An aspartate, the second of an adjacent pair, sits near the start of an acidic helix in this metallopeptidase family protein from Geminicoccus. The site spans that helix, several largely hydrophobic strands and the loops around them. The binder is a nanobody.

Target sequence: MDERGWFPPSADDIVRIGQEVLADLPEPFRSPLRDVPIIVQELAGDDLVREMQLENPYDLTGLYAGTPVGLQESREIGSQPDMIFLFRQAILAEWCETDVDFENLVRNVLIHEIAHHFGWSDEDIERVEFG

Starting nanobody: QVQLVESGGGMVQPGGSLRLSCAASGFTFGDNSLSWVRRAPGKGPEWVSDISASGDTTYYADSVKGRFTISRDNAKNTLYLQMNSLKPEDTALYYCVKLTLLGGELFASWGQGTQVTVSS

Predicted structure:
Amino acid sequence: MDERGWFPPSADDIVRIGQEVLADLPEPFRSPLRDVPIIVQELAGDDLVREMQLENPYDLTGLYAGTPVGLQESREIGSQPDMIFLFRQAILAEWCETDVDFENLVRNVLIHEIAHHFGWSDEDIERVEFG
Amino acid sequence: QVQLVESGGGMVQPGGSLRLSCAASGFTFGDNSLSWVRRAPGKGPEWVSDISASGDTTYYADSVKGRFTISRDNAKNTLYLQMNSLKPEDTALYYCVKLTLLGGELFASWGQGTQVTVSS
């Protein structure tokens, strides 16, 4: 029996898929994302769920975390880069509930989070998805 | 205030081992997934490993799988990374990472990092 067919995609699979998606983006969308790492966590933490007022952590498949400006340590300008977080259990749950190919699901989660962060138009999204 | 303090780095020969620690405060440690991220000289950040809030589920980048083990002690608010069979390409500044929401803004919280140098 093929053991690979019995195991859900790993966090490493998700990182690899996500990196390929970012690398395949057309310009001008690719360059701003060149140094943005993808972090995979199992699920949004309870503090985040509470602060974002989510009904449950499975509602959050991904998010784009920007570098803070003028934040908690007051005038420390964040030197930390932007990061993309993907939440593996939430993505897997959506995958089990739909007939979408897993790689396409990860792509869709990434593109929507990036588009939301950068304010991409519908035309921009179409170029990324079909261009 | 969220604080993450990494320690345990140092200089080792290839094939050696190190154990990194991340002491955390200012948030409910047991409610949060945590990650290790590293930054090699002249390169951007690279994800290394992730652990669920309970510690029951762990994930690894291909480059470290089988050599590194992430763990946590929720009673001590401490995250660990056991690094075995170290290679020169593991040379980097290692950070523990937590996703933080503050004032409606999302950002990654990092510590100062701990330097790992693998060199003969």

The structures and their effects on binding are a prediction model's guesses, presumably sensible ones, and none is measured. Numbering is sequential along each chain and follows no antibody scheme.

L106A, in CDR3, is predicted to strengthen binding greatly. The starting nanobody cannot be placed reliably on the target, whereas A106 rests against target L63 and A65 and forms a backbone-to-backbone hydrogen bond with G66. A methyl group probably lets the loop approach this strand more easily than leucine does. The substitution is kept.

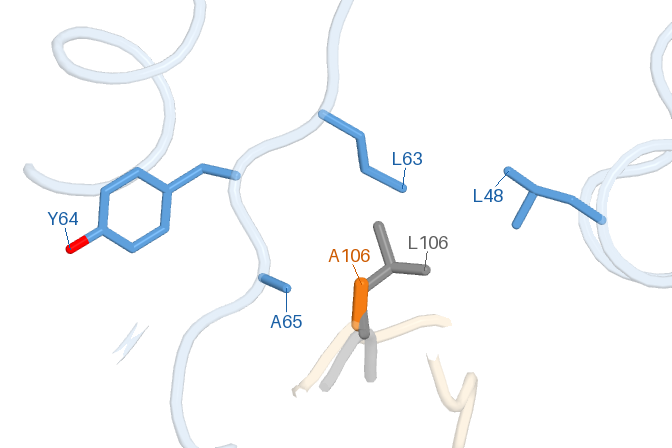
L106A near target L48, L63, Y64 and A65, with the old side chain gray, the new one orange and target residues blue. Here and below, any dashes link polar atoms that lie close in one sampled model; the text follows the consensus of the predictions, so the two can differ.

S33H+A108L is predicted to weaken binding relative to the best design so far, and is dropped. In CDR1, S33 grazes target Q41, G45 and D47, and histidine grazes only D47. In CDR3, L108 adds target A65 and D82 to alanine's contact with M83. The pose shifts, bringing framework P45 onto target P81 and taking framework W47 off target A11. Either larger side chain could be displacing the nanobody.

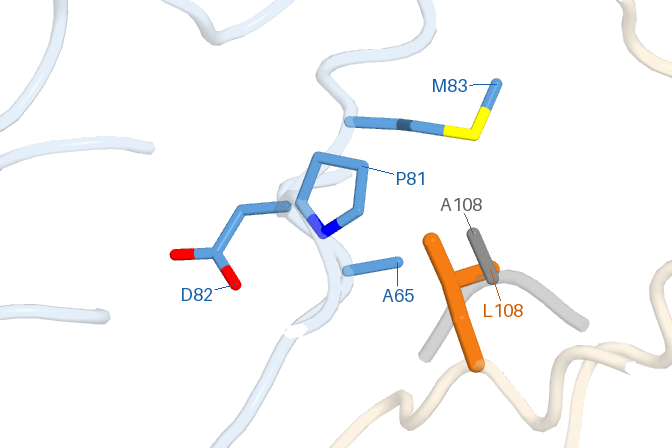
A108L with target A65, P81, D82 and M83.

D50L, in CDR2, is predicted to weaken binding sharply. D50 lies against target Q41, and with leucine there the nanobody has no dependable placement. Losing a polar partner for the glutamine may matter in this pose. D50 stays.

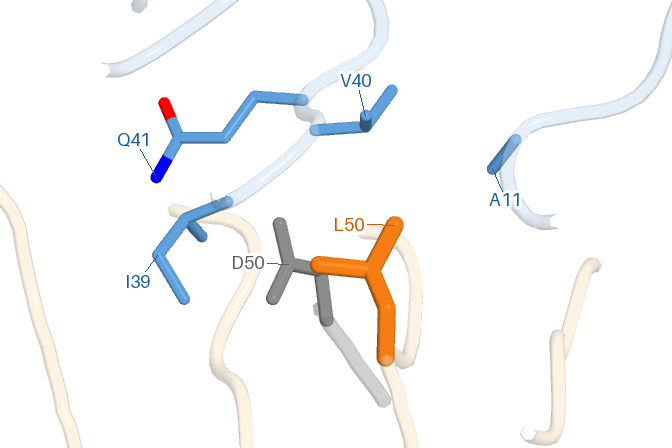
D50L with target A11, I39, V40 and Q41.

For S33E+A106D, the prediction is much weaker binding, and the pair is discarded. No convincing complex forms. One new carboxylate replaces a serine near target D47, and the other replaces the methyl against target L63 and A65. Charge repulsion and charge burial are both plausible costs.

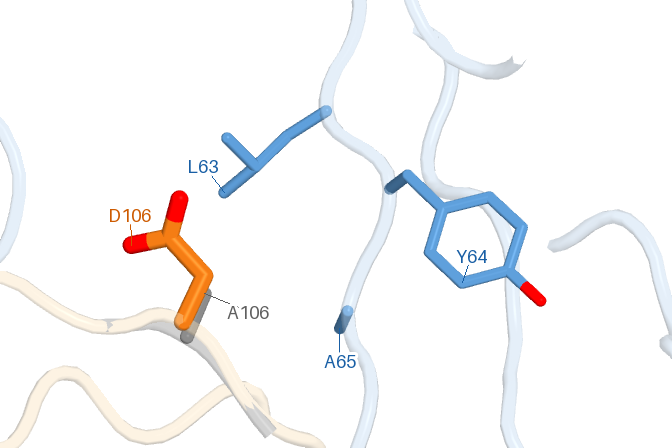
A106D beside target L63, Y64 and A65.

Y59K+E105M is predicted to weaken binding and is set aside. In CDR2, Y59 leans on target A11 and E42, while lysine finds no lasting partner despite the acidic surroundings. CDR3 position 105 touches target P68 as either residue. The lost aromatic packing is the likelier cause, though it is not tested alone.

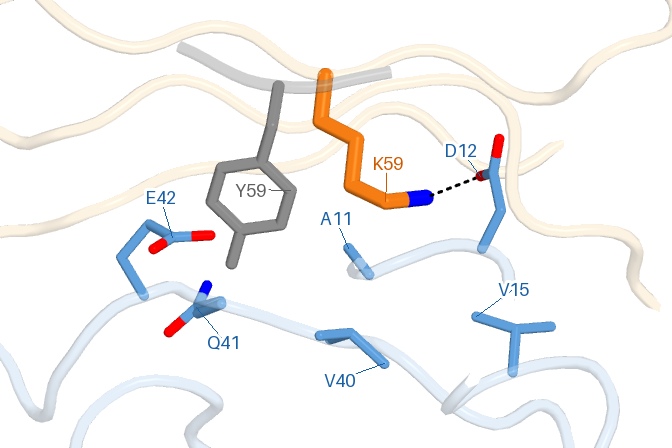
Y59K with target A11, D12, V15, V40, Q41 and E42.

N32R+D50L is predicted to strengthen binding by a wide margin. In CDR1, N32 simply touches target D47, whereas arginine forms salt bridges with D47 and E51. The pose shifts, and position 50 moves from target Q41 to G45, where the lack of a side chain leaves room for leucine. Binder S33 gains a backbone hydrogen bond to target D47. In the framework, P45 meets target I39, W47 trades target A11 and I39 for E42, and V97 leaves target M83. Since D50L alone is unfavorable, leucine's value seems to depend on the new pose. Both substitutions carry forward.

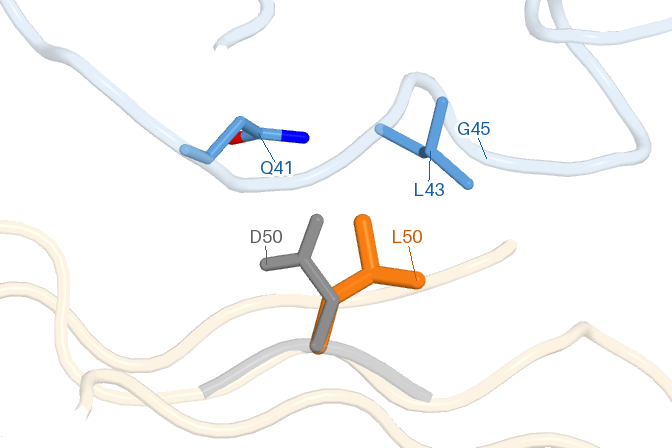
D50L with target Q41, L43 and G45, the old binder laid onto the new pose.

With R32S+S33E+A106L, predicted binding weakens, so the design is dropped. S32 loses the salt bridges. E33 hydrogen-bonds to the backbone of target D47 and L48 but brings its charge close to that of D47. L106 retains the bond to target G66 while exchanging A65 for M52. Binder A53 gains a backbone hydrogen bond to target D47, and binder L50 leaves target G45. Any of the three substitutions could contribute.

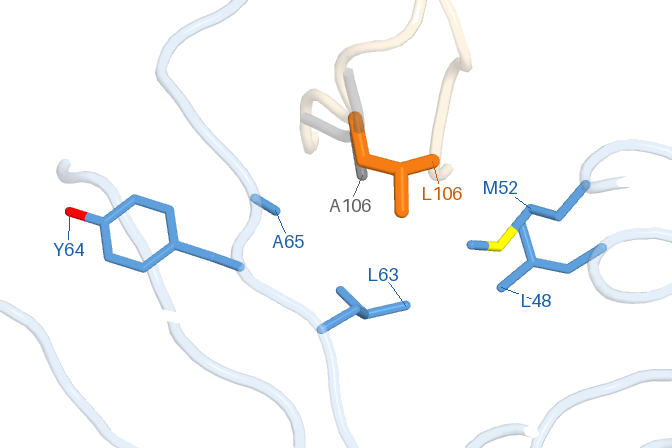
A106L among target L48, M52, L63, Y64 and A65.

L50A+L101V is predicted to weaken binding. A50 gives up target G45 and only brushes Q41. In CDR3, L101 covers target L48, E51 and M52, while valine loses L48 and makes a backbone hydrogen bond to E51. Both replacements appear too short to preserve the packing, and both leucines stay.

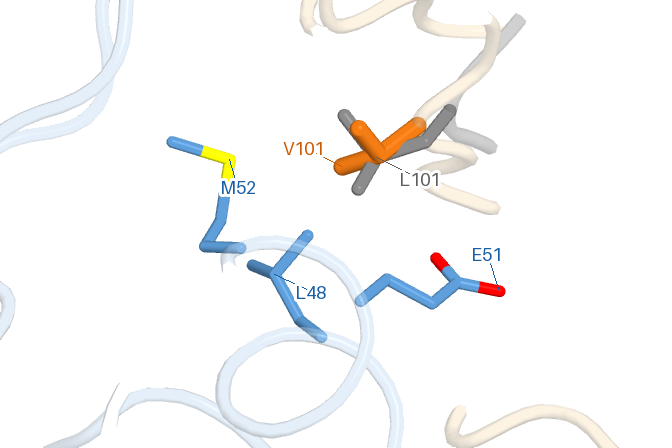
L101V against target L48, E51 and M52.

S33N+L50D+L101A is predicted to weaken binding and is not retained. N33 hydrogen-bonds to target D46 and D47, but D50 leaves target G45 and scarcely reaches Q41 and L43. Like valine, A101 holds target E51 and M52 without L48, which binder L99 now contacts. The added polar bonds apparently do not repay the loss of two leucines.

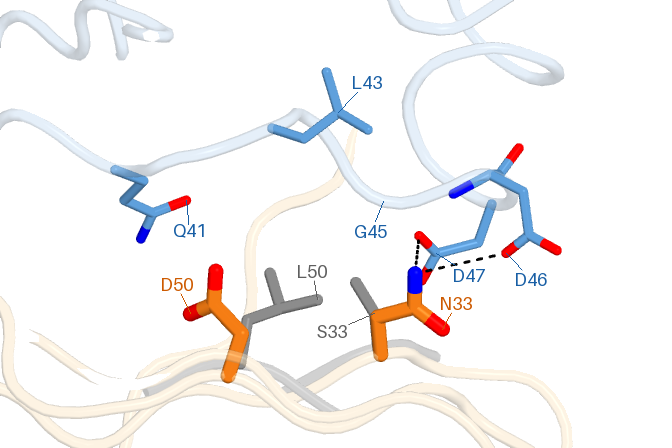
S33N+L50D with target Q41, L43, G45, D46 and D47.

L50N is predicted to weaken binding severely. The contact with target G45 gives way to a faint one with Q41, and the pose moves. Asparagine is close to leucine in size, so this single substitution suggests that nonpolar character matters here. L50 remains.

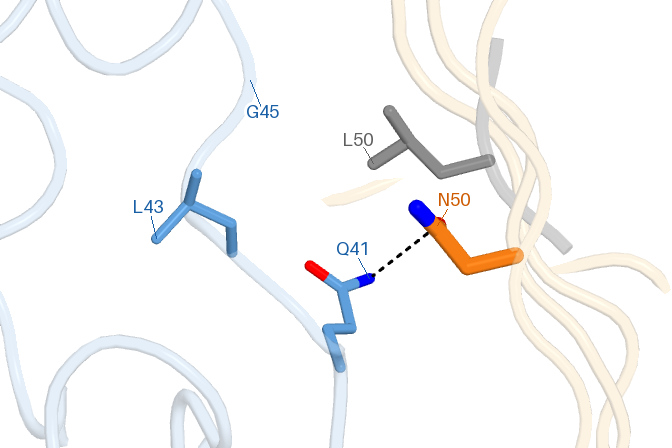
L50N near target Q41, L43 and G45.

For S33R, the model predicts a large loss of binding. Serine hydrogen-bonds to target D47 through both backbone and side chain, while the arginine design has no reliable pose. A positive charge looks suited to an acidic helix, but there is probably too little room. Serine stays.

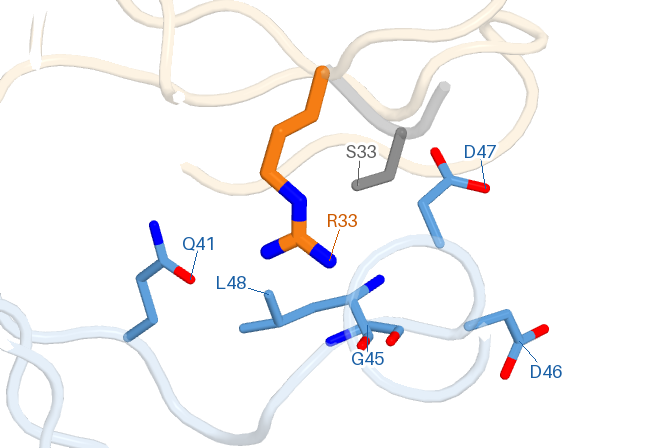
S33R with target Q41, G45, D46, D47 and L48.

L102F, in CDR3, leaves predicted binding about the same. Leucine touches target L71 and phenylalanine has no consistent contact, which suggests that this contact contributes little. The best design so far keeps L102.

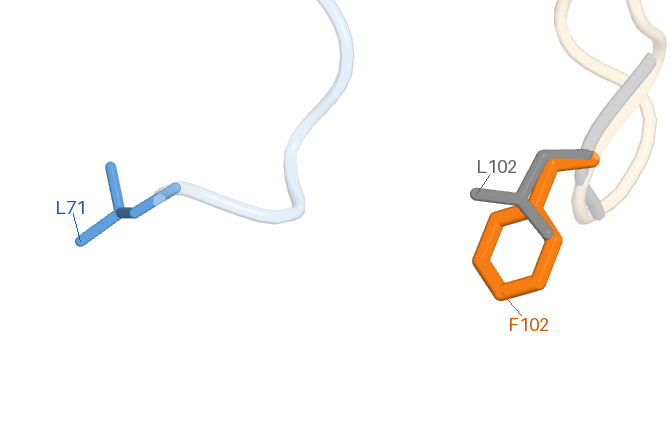
L102F and target L71.

R32S+A53S+F107S is predicted to strengthen binding. In CDR2, A53 hardly reaches target D46, whereas serine hydrogen-bonds to it through backbone and side chain. S32 surrenders the salt bridges and just grazes target D47. In CDR3, F107 lies on target G66 and P68, while serine only skims A65 and G66. Binder D31 gains a backbone hydrogen bond to target R50, and binder S33 settles against target G45. A closer fit along the helix may outweigh the losses, although no substitution can be credited alone. All three carry forward.

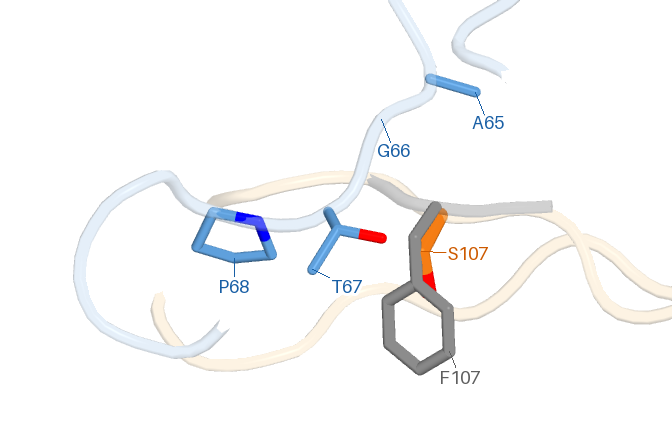
F107S beside target A65, G66, T67 and P68.

S33E is predicted to weaken binding greatly and is rejected. Position 33 leaves target G45 and D47 for Q41, E42 and L43 as the pose shifts. Binder A108 gains target M83, but binder D31 and S53 lose their bonds to target R50 and D46. Glutamate is probably too long for serine's place, and its charge may add to the problem.

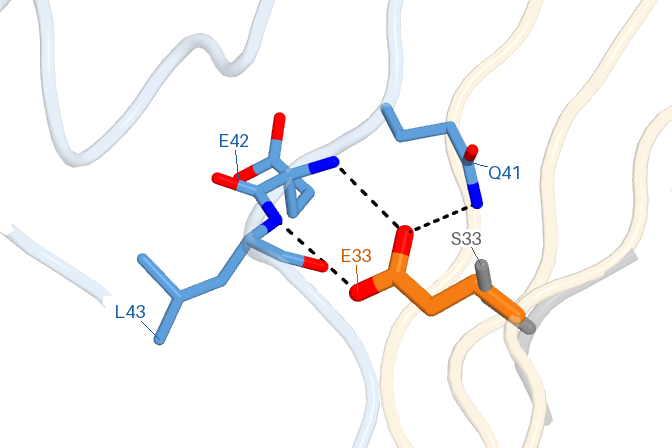
S33E with target Q41, E42 and L43, the old binder laid onto the new pose.

With S33N+S53R+S107Y, binding is predicted to be far weaker, and none is kept. N33 moves from target G45 and D47 to Q41 and L43. R53 replaces serine's hydrogen bonds to target D46 with a salt bridge, and Y107 reaches target P68 and L71. In the shifted pose, binder D31 leaves target R50 for D46, gaining a backbone bond but facing a like charge. Framework P45 and W47 lose target I39 and Q41, respectively. The local gains seem to come at the expense of the overall fit.

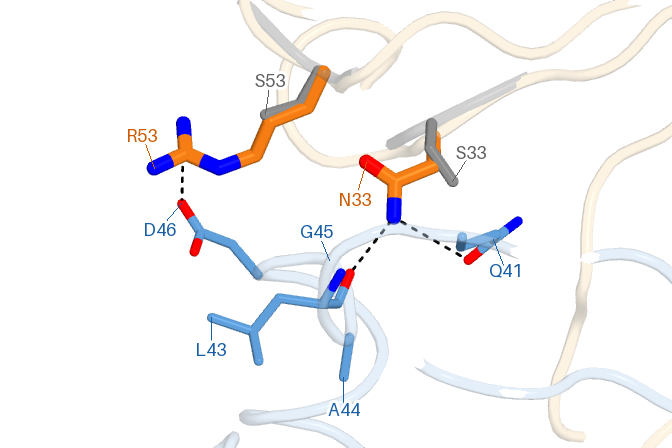
S33N+S53R with target Q41, L43, A44, G45 and D46, the old binder laid onto the new pose.

S52Q, in CDR2, has essentially no predicted effect on binding. Serine just reaches target D46, while glutamine lies against G45 and D46 and hydrogen-bonds to the backbone of A44 and D46. Binder K98 also gains a salt bridge with target D47. The contacts do not explain the lack of benefit, and S52 stays.

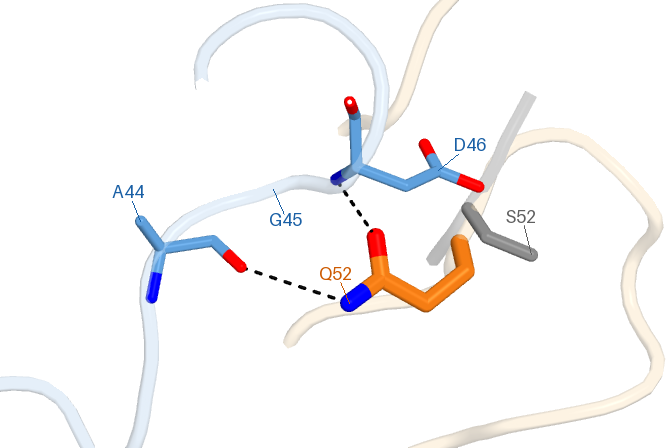
S52Q with target A44, G45 and D46.

D31M+L50V+A106S is predicted to weaken binding drastically and is dropped. Beforehand, binder D31 bonds to target R50, L50 covers target G45, and A106 sits on target L63 and A65. Afterwards there is no trustworthy pose to inspect. A shorter residue at 50 or a hydroxyl at 106 could spoil the packing, and M31 may also contribute.

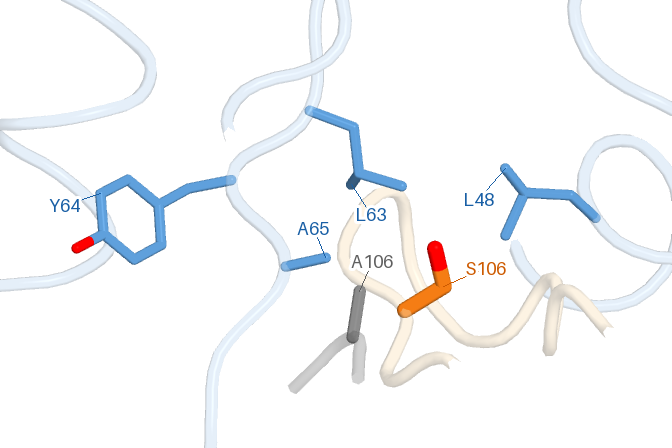
A106S with target L48, L63, Y64 and A65, the variant laid onto the earlier design's pose.

The best design overall is the one produced by R32S+A53S+F107S. It differs from the start by N32S+D50L+A53S+L106A+F107S, has a confidently modelled interface and is predicted to bind far more strongly.

Final nanobody: QVQLVESGGGMVQPGGSLRLSCAASGFTFGDSSLSWVRRAPGKGPEWVSLISSSGDTTYYADSVKGRFTISRDNAKNTLYLQMNSLKPEDTALYYCVKLTLLGGEASASWGQGTQVTVSS

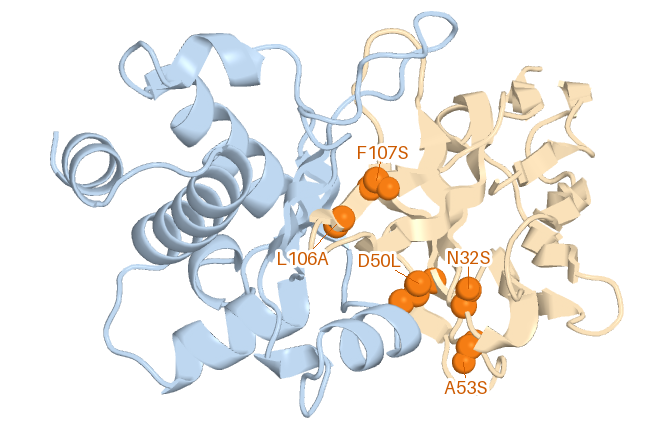
The whole final complex, with the target pale blue, the binder pale orange and the side chains that differ from the start as orange spheres.

The predictions favor a binder that meets this target's acidic helix with small hydrogen-bonding residues: S33 for target D47 and S53 for target D46, supported by the backbone of D31 at target R50. Salt bridges from binder position 32 appear dispensable once the other substitutions are present. Nonpolar contacts are favored at particular sizes. Alanine at 106 fits target L63 and A65 while its backbone pairs with G66. Leucine at 50 suits target G45 in the final pose, and leucine at 101 spans target L48, E51 and M52, though its evidence comes only from combined substitutions.

Around these, binder Y59 covers target E42 and L43, L99 meets target F85, and E105 meets target P68. The framework also takes part, with P45 on target P37 and I39, W47 on target Q41 and E42, and W110 on target Q80, P81 and M83. The predictions argue against anything larger than serine at binder position 33, whatever its charge, and against bulk at 106 or a polar residue at 50 in this pose. More tentatively, they disfavor polarity at 106, shorter side chains at 50 and 101, and loss of the ring at 59. Extra contacts are a poor trade when they pull the binder away from its hydrogen bonds to the helix.